# Editing a nanobody against an actinomycete protein

The target is a maleylpyruvate isomerase N-terminal domain-containing protein from Actinomycetes.

Target sequence: MTHTAAGYAAAVDRLDLLTQRFASAAERVSDWGAPVPACPRWTARKLVVHLGLIHAWAASAIGASHAPPEAQFDLGDAPLPTWYRARAGELIATLRASAPDSTAWTLWGERVAAFWARRQGHETIVHTFDLAQSLGAGAGEPRADLWSVPEDLALDGIREVVEGFYPRQVRLGRSAGLPGVVRIEVRTDDGALLATLDVPARDGSSDGPLLGTLRGSASQLYLGLWGRAPLPGADAELAEAIHAARLTP

Starting nanobody, numbered sequentially along the chain: ELQLVESGGGLVQAGGSLTVSCAASGDILSIKDEGWSRQAPGKERELVAEISSNGRTKYADTVKGRFTISRDNAKNTLYLQMNSLKPEDTAMYYCAATTSVSRFFGPSHWGQGTQVTVSG

The two are predicted to dock like this:
């Protein structure tokens, strides 16, 4: 998808806000060893380090013809949230100095800078959920004051999984793919149909047998596809099939 | 630097059981996902079992129901319990890990391997 200059600038401004919200949540961490329920092997410290390193990696992909190496962690003397803000700031500055169609290495699709504005937005939103869970009062619920996702971003995130990550997982042999088509019905809180997407079967077909339908709000489906919440509308068999298909890395 | 070291391989009779271990040391905080792969002589390396950061496990169809992957977080050790072993399970077994970036490409760190040989 081609981005306009105005649309790109708006996406980068939104990313700036998302990274600032993540950083502000990180400043509230009192126990850097606290577990991250969505990633039980991780502590809050690991989560913040991970997101900062991924921002740095994304920045290095702008102007690159090949996948850049992973950035090395070097905290120096800074508190970790300050270190994170610097990594996010470098990414934002790099994107603002670029046009939407500036050359970049990307995970899939068009090799342009606009890819990273989108991809980093979703990386930040999902990991803000994870941090808000870590700061919550147990039971895996995120702090309500620390996490939300606008409907348009959640819908775009569903499209990113269906159109980007899933086909890549199959292409790379990391997923055998779905044994049938999965329909996704995105609905407003009032029940009105907002969008329908069909996730193709492993052979790329969207006209094969229907395995089942996921049905829920954009945010429920977004979190469900990222494994942070139950898959809305799925019975146990459908949920297991989707999980086994590894739609995300 | 992250290092992975397997142990526990050996010779076992068909129908027997064996556990292999993988000790992680060094930059263990860099690990995102980990798993076991195997390579029989003249064949390509294949994924056997994986455990993701969220604790979910995945198994190759050929080992499902017979093999169990698990972790001891206090010891930073990954295990593969192999039951009802068959001669076709004979292979070099490798511990593997992904990091923050490498998760998009596949495992970036591998152990040296431990040989499992199933006779009979």
């Amino acid at each position: 998808m081609t981005h306009t200059a105005a649309g790109y600038a708006a996406a980068v401004d939104r990313l700036d806000l998302l990274t600032q919200r993540f950083a502000s949540a990180a400043e509230r961490v009192s126990d850097w060893g606290a577990p991250v329920p969505a990633c039980p092997r991780w502590t809050a410290r690991k989560l913040v380090v991970h997101l900062g390193l991924i921002h740095a990696w994304a920045a290095s992909a702008i102007g690159a013809s090949h996948a850049p190496p992973e950035a090395q962690f070097d905290l120096g003397d800074a508190p970790l949230p300050t270190w994170y803000r610097a990594r996010a700031g470098e990414l934002i500055a790099t994107l603002r100095a670029s046009a939407p169609d500036s050359t970049a290495w990307t995970l899939w699709g068009e090799r342009v800078a606009a890819f990273w504005a989108r991809r980093q937005g979703h990386e930040t939103i999902v990991h803000t959920f994870d941090l808000a869970q870590s700061l919550g009062a147990g039971a895996g619920e995120p702090r309500a004051d620390l996490w939300s996702v606008p409907e348009d971003l959640a819908l775009d995130g569903i499209r990113e999984v269906v159109e980007g990550f899933y086909p890549r997982q199959v292409r790379l042999g990391r997923s055998a793919g779905l044994p049938g088509v999965v329909r996704i019905e995105v609905r407003t809180d009032d029940g009105a149909l907002l969008a329908t997407l069909d996730v193709p079967a492993r052979d790329g077909s969207s006209d094969g047998p229907l395995l089942g339908t996921l049905r829920g709000s954009a945010s429920q489906l977004y979190l469900g596809l990222w494994g942070r919440a139950p898959l809305p509308g799925a019975d146990a068999e459908l949920a297991e099939a989707i999980h086994a298909a590894r739609l995300t890395p | 630097e992250l290092q992975l070291v397997e142990s526990g391989g050996g010779l076992v009779q068909a129908g027997g059981s064996l556990t292999v271990s993988c000790a992680a040391s060094g930059d263990i905080l860099s690990i995102k996902d980990e798993g076991w792969s195997r390579q029989a002589p003249g064949k390509e390396r294949e994924l056997v079992a994986e455990i993701s950061s969220n604790g979910r496990t995945k198994y190759a169809d050929t080992v499902k129901g017979r093999f169990t992957i698990s972790r001891d977080n206090a010891k930073n050790t990954l295990y593969l319990q192999m039951n009802s072993l068959k001669p076709e399970d004979t292979a070099m077994y490798y511990c593997a890990a992904t990091t923050s970036v490498s998760r998009f490409f596949g495992p970036s760190h591998w152990g040296q391997g431990t040989q499992v040989t199933v006779s009979g």

All structures and binding effects here are predicted by computation, and none is measured.

## CDR3 and the neighbouring loops

If only gains in binding count, does V101->F with F105->D qualify? In the binder's CDR3, V101 lies against target W57 and E70, and F105 against target W57, A67 and W105.

It doesn't: predicted binding falls sharply, and the binder can no longer be placed reliably. Putting a charge on a hydrophobic surface at 105 is a plausible cause, though this design does not separate the edits.

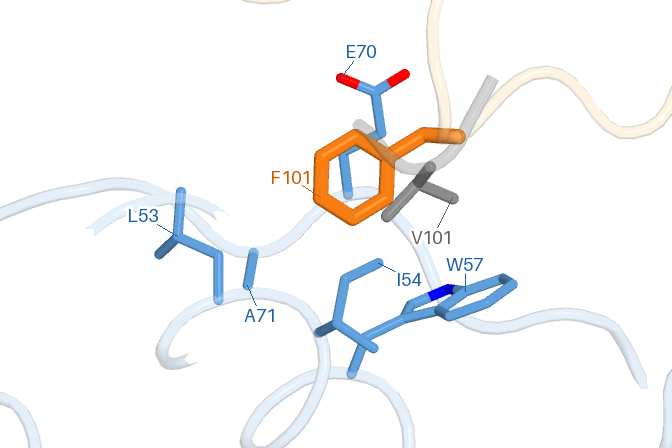
V101->F beside target W57 and E70, with the old side chain gray, the new one orange and target residues blue. In every panel, a dashed line is a polar contact in that particular model; the text follows the consensus of the predictions, so the two can differ.

Is N54->D a neutral edit? In CDR2, N54 only grazes target A38, C39 and P40.

Yes, predicted binding is about the same, so the starting design remains the current lead. The aspartate grazes those residues plus target W226 and R228, and binder R56 gains a hydrogen bond to target T248. Position 54 seems too peripheral to matter much.

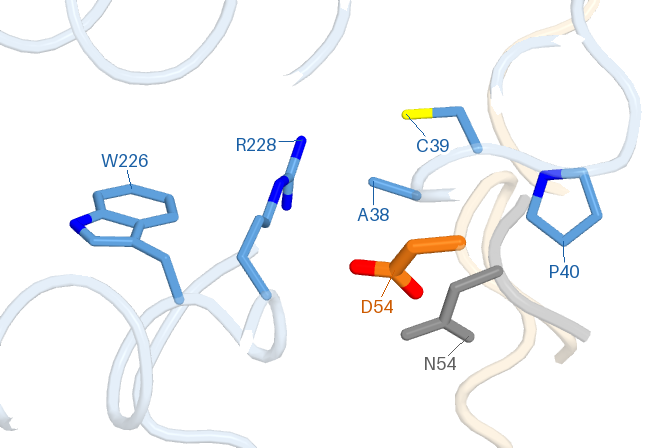
N54->D near target A38, C39, P40, W226 and R228.

Does I31->W with K58->Q tend to improve or spoil binding? I31 in CDR1 brushes target R41, W42 and K46. K58 in CDR2 hydrogen-bonds to the backbone of target R174 and sits near the like charge of target R246.

The pair is predicted to spoil it. Q58 rests against R246 without the R174 bond, W31 makes only light contact, and binder L29 loses its backbone bond to target K46. The lost bonds may outweigh any relief of repulsion.

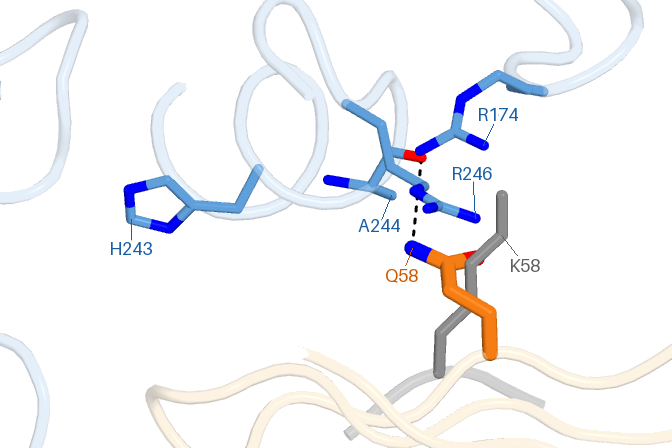
K58->Q near target R174, H243 and R246.

What does T57->Q with F104->S do to affinity? T57 in CDR2 has no lasting target contact. F104 in CDR3 nestles among target W57, L107, F165 and P249, and its backbone bonds to target R168.

It lowers predicted affinity greatly, leaving no dependable model of the complex. Serine is too small and polar to fill that hydrophobic pocket, making it the likelier cause, although T57->Q may contribute.

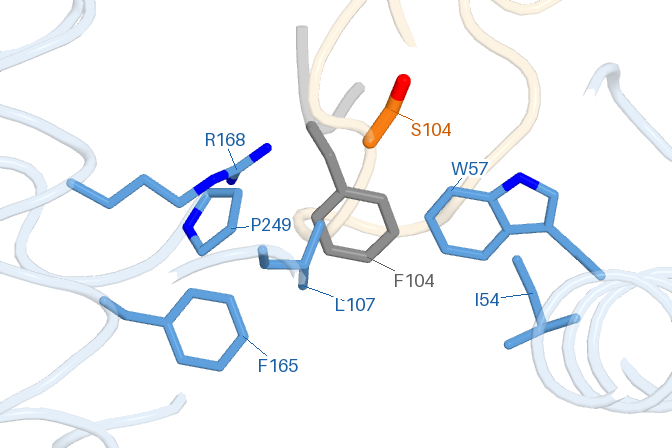
F104->S among target W57, L107, F165 and P249.

Does T99->L earn a place by improving binding? T99 in CDR3 hydrogen-bonds to target E70.

It doesn't: computed binding drops steeply, and the binder's position becomes uncertain. Leucine is bulkier and has no hydroxyl to offer the carboxylate, which suggests that this site needs a small hydrogen-bond donor.

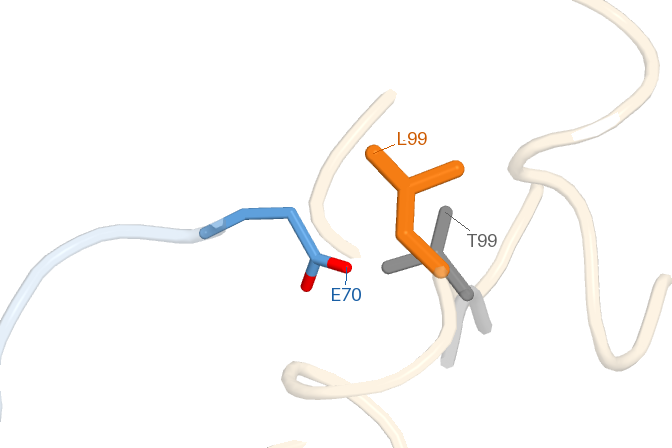
T99->L beside target E70.

## The target's R41–W42 loop and nearby helix

Is K32->V neutral as far as binding goes? K32 in CDR1 leans on target W42.

No, it is predicted to be beneficial, and this design becomes the current lead. V32 keeps that contact and adds backbone hydrogen bonds to target R41 and W42, while binder D33 gains a salt bridge to R41. Binder L29 reaches target V49, though L29 and binder K58 each lose a hydrogen bond. A compact, uncharged side chain probably suits a patch already made positive by target R41 and K46.

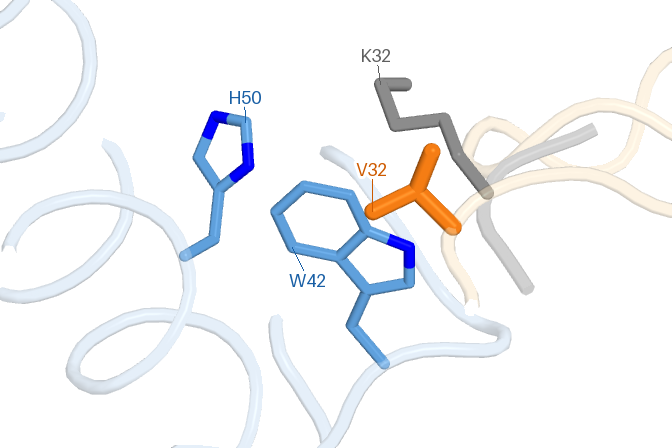
K32->V beside target W42 and H50.

Would S53->D with S100->P help or harm binding? S53 in CDR2 touches target C39 and W42. S100 in CDR3 lies against target H50 and I54, hydrogen-bonding to H50 and, through its backbone, to target E70.

The pair is expected to harm it and is not kept. D53 retains the serine's contacts, while P100 adds target L53 but loses both hydrogen bonds. The salt bridge from binder D33 to target R41 also disappears. These losses may matter, but neither edit can be blamed alone.

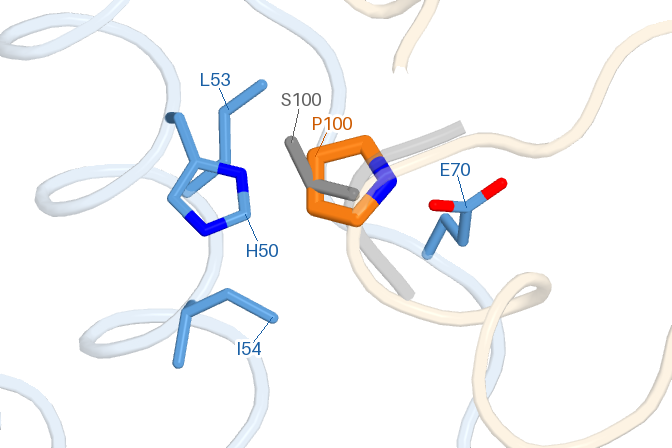
S100->P beside target H50, L53, I54 and E70.

## CDR3 around the target's W57

How does affinity respond to S100->P with V101->Y? Binder S100 contacts target H50 and I54, and V101 contacts target W57 and E70. Both make backbone bonds to E70.

Predicted affinity falls a long way, and no trustworthy binding arrangement emerges. A rigid proline next to a bulky tyrosine may keep the loop from settling, but there are no reliable contacts to check this against.

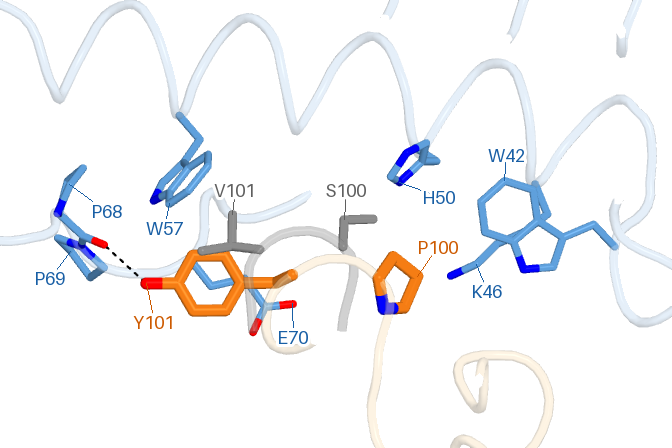
V101->Y and S100->P near target H50, W57 and E70.

Does D27->M with F104->A qualify as an improvement? D27 in CDR1 skims target F73, while F104 fills the pocket formed by target W57, L107, F165 and P249.

It doesn't: modelled binding goes down. The binder shifts, and its E34 loses the salt bridge to target R41. M27 meets target E70 and Q72. A104 makes a backbone bond to target R174 but reaches only P249 in the pocket, so the new contacts probably cannot make up for the missing ring.

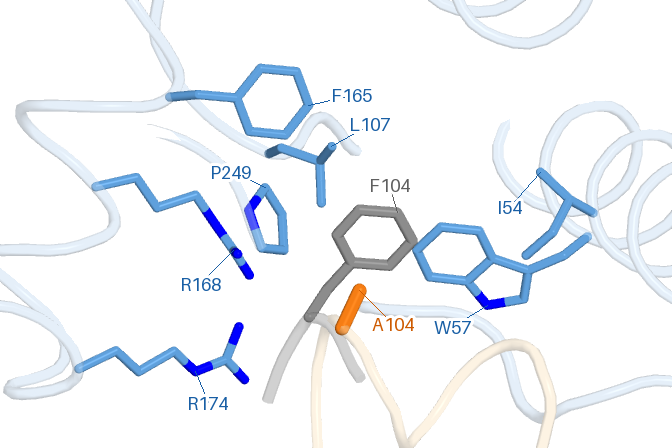
F104->A among target W57, L107, F165, R174 and P249.

Is L29->F with F105->Y a neutral change? L29 in CDR1 rests on target R45, V49 and F73, and F105 on target W57 and W105.

No, it is predicted to be highly detrimental. F29 loses V49, Y105 loses W57, and binder S53 parts from target C39. Both edits look conservative, yet a larger side chain or an added hydroxyl may be enough to upset a close fit.

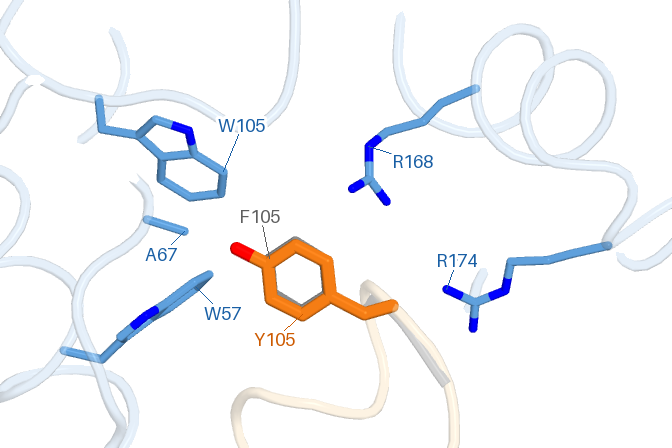
F105->Y near target W57, A67 and W105.

Does G106->I tend to strengthen or weaken binding? G106 in CDR3 makes only glancing contact with target R174.

It weakens predicted binding severely, and the complex cannot be modelled with confidence. So faint a contact does not explain the loss. Glycine may allow a backbone turn or a close approach that isoleucine prevents.

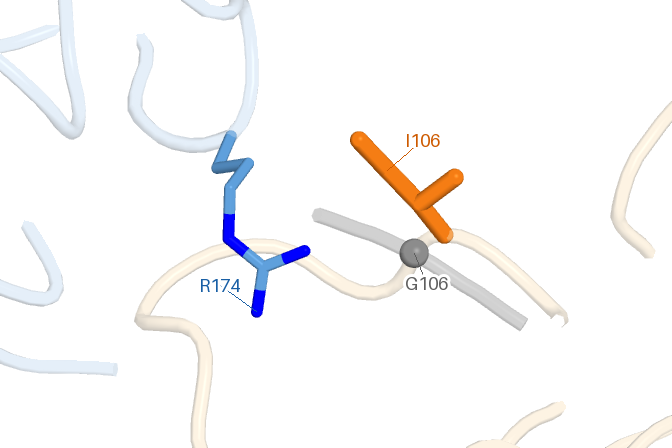
G106->I near target R174, with the variant laid onto the earlier design's pose.

## CDR2 and the CDR3 contact surface

What does S52->R do to affinity for the target? S52 in CDR2 makes a backbone hydrogen bond to target R41.

It raises predicted affinity, and R52 joins V32 in the current lead. The arginine lies along target R246 and hydrogen-bonds to the backbone of target P249. Binder L29 and S30 gain backbone bonds to target K46, while L29 leaves target V49 and binder D33 loses its salt bridge. Reaching the end of the target chain apparently outweighs placing two positive charges together.

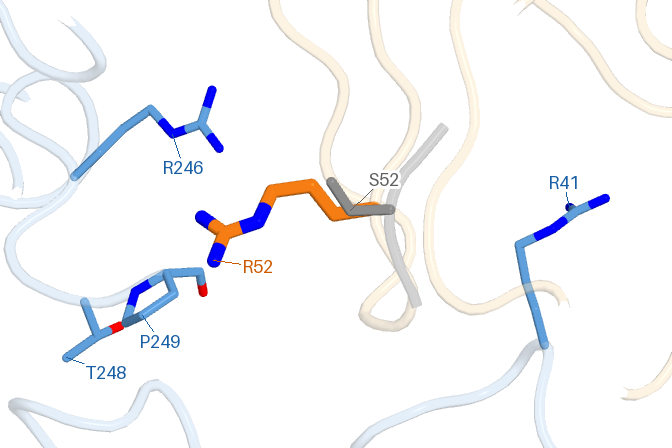
S52->R near target R41, R246, T248 and P249.

With room only for improvements, does S53->I with V101->F make the cut? Binder S53 now touches target W42, and V101 touches target W57 and E70.

It doesn't: predicted binding is flat. I53 contacts target P40 and R41 instead, F101 keeps both partners, and CDR1 trades some contacts for others. Since phenylalanine is tolerated at 101 here, F105->D looks the likelier cause of the first design's decline.

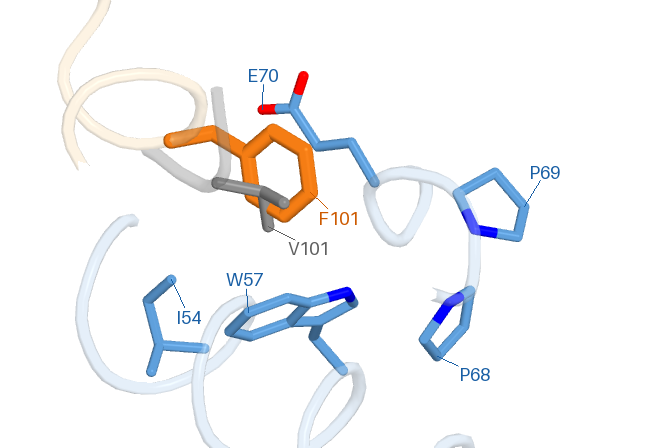
V101->F beside target I54, W57 and E70.

Does F105->I leave binding unchanged? The binder's ring sits against target W57, A67 and W105.

No, the edit is detrimental to predicted binding. Isoleucine only brushes those residues, although binder F104 gains contact with target I54. Hydrophobicity alone seems insufficient, and the tryptophans probably favor a broad, flat ring.

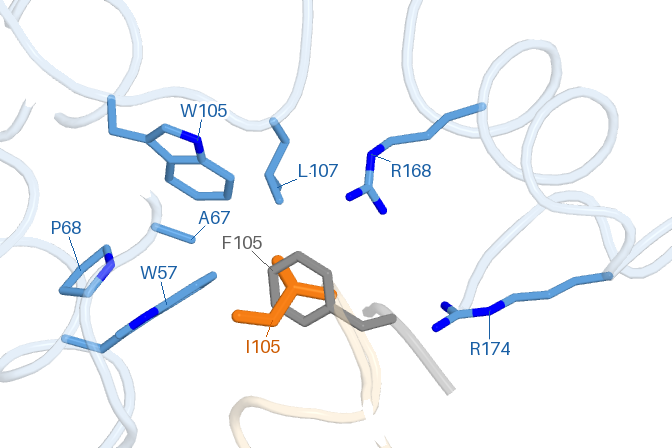
F105->I near target W57, A67 and W105.

Is N54->V with V101->R likely to improve or spoil binding? Binder N54 lies at the fringe of target A38, C39 and P40, while V101 meets target W57 and E70.

It seems to do neither in the predictions, so the current lead stands. V54 stays peripheral, and R101 keeps E70 but loses W57. Attraction to the acidic E70 might offset that loss, though no salt bridge appears.

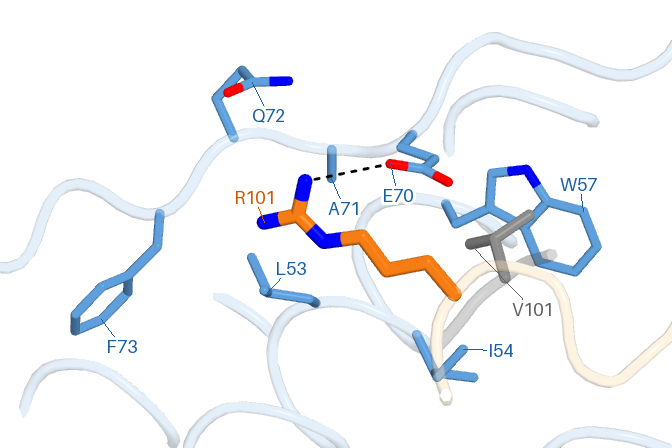
V101->R near target W57, E70 and F73.

## Contacts along the target's C39–I54 stretch

What happens to affinity with S30->I and S53->D? S30 in CDR1 makes a backbone bond to target K46, and S53 in CDR2 touches target W42.

Predicted affinity rises, and both edits enter the current lead. I30 gives up that bond and grazes target L53 and E70, while D53 contacts target C39 and W42. Binder L29 gains target F73, and R52 gains a backbone bond to target R41. Aspartate may suit this positive patch, but it also appears in an earlier losing pair, so any benefit may depend on context or come from I30.

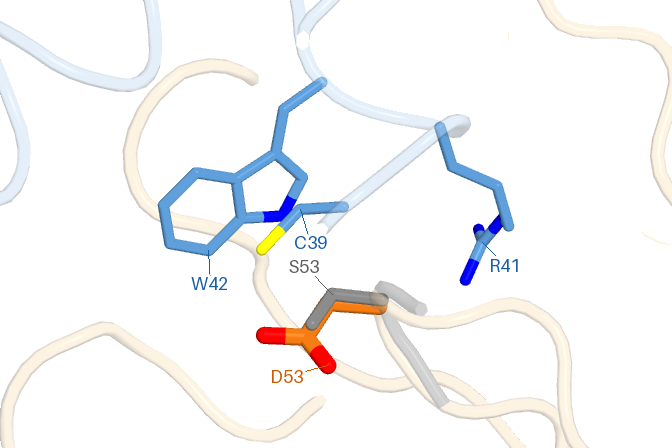
S53->D beside target C39, R41 and W42.

Does S100->P with P107->F count as a gain in binding? In CDR3, S100 hydrogen-bonds to target H50 and also touches target I54, while P107 has no consistent target contact.

It does: predicted binding goes up, and both edits are carried forward. P100 loses the hydrogen bond but lies against target H50, L53 and I54, while F107 finds no steady partner. Binder V101 gains a backbone bond to target E70, and framework N73 meets target R41. The pair may shape the loop favorably, but proline also appears in two losing designs and cannot take the credit alone.

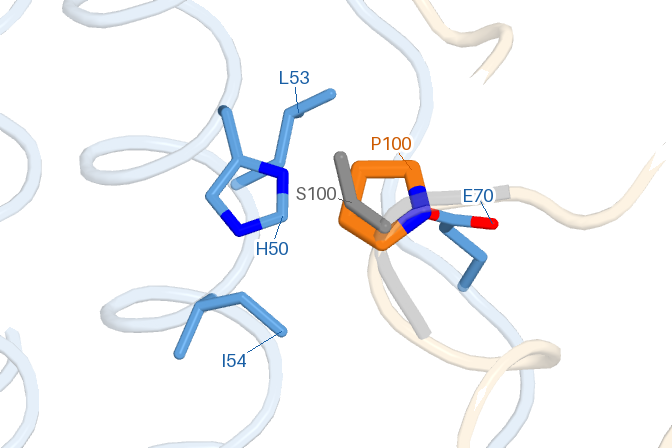
S100->P against target H50, L53 and I54, with E70 nearby.

## The whole interface

This last design is the best overall, with predicted binding far better than the start. It carries S30->I, K32->V, S52->R, S53->D, S100->P and P107->F.

Final sequence: ELQLVESGGGLVQAGGSLTVSCAASGDILIIVDEGWSRQAPGKERELVAEIRDNGRTKYADTVKGRFTISRDNAKNTLYLQMNSLKPEDTAMYYCAATTPVSRFFGFSHWGQGTQVTVSG

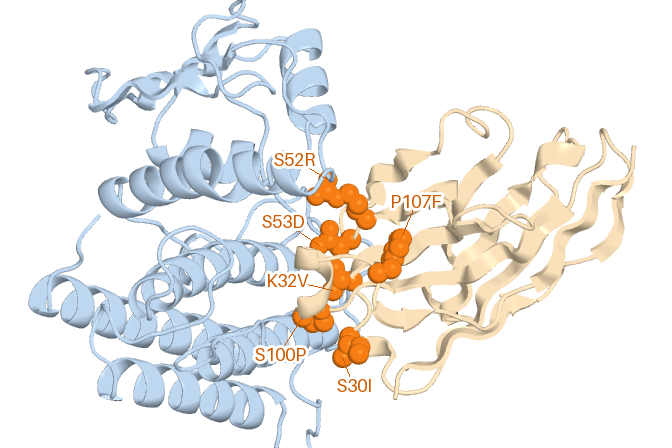
The final complex, with the target pale blue, the binder pale orange and side chains that differ from the start shown as orange spheres.

The predictions favor a CDR3 anchored by two phenylalanines: F104 in the pocket of target W57, L107, F165 and P249, and F105 against target W57 and W105. Around them, they favor a small hydrogen-bond donor at binder position 99, facing target E70, and glycine at 106. Proline at 100 fits only in some combinations.

In the other loops, they favor a compact, uncharged valine at 32 beside target W42, and a long arginine at 52 reaching target P249. The binder's acidic E34 and E50 form salt bridges with target R41 and R246, respectively. Binder positions 54 and 101 accept several side chains without predicted gain, although tyrosine at 101 fares badly alongside proline at 100.

The predictions argue against shrinking F104, replacing F105 even with something similar, or putting bulky aliphatic side chains at 99 or 106.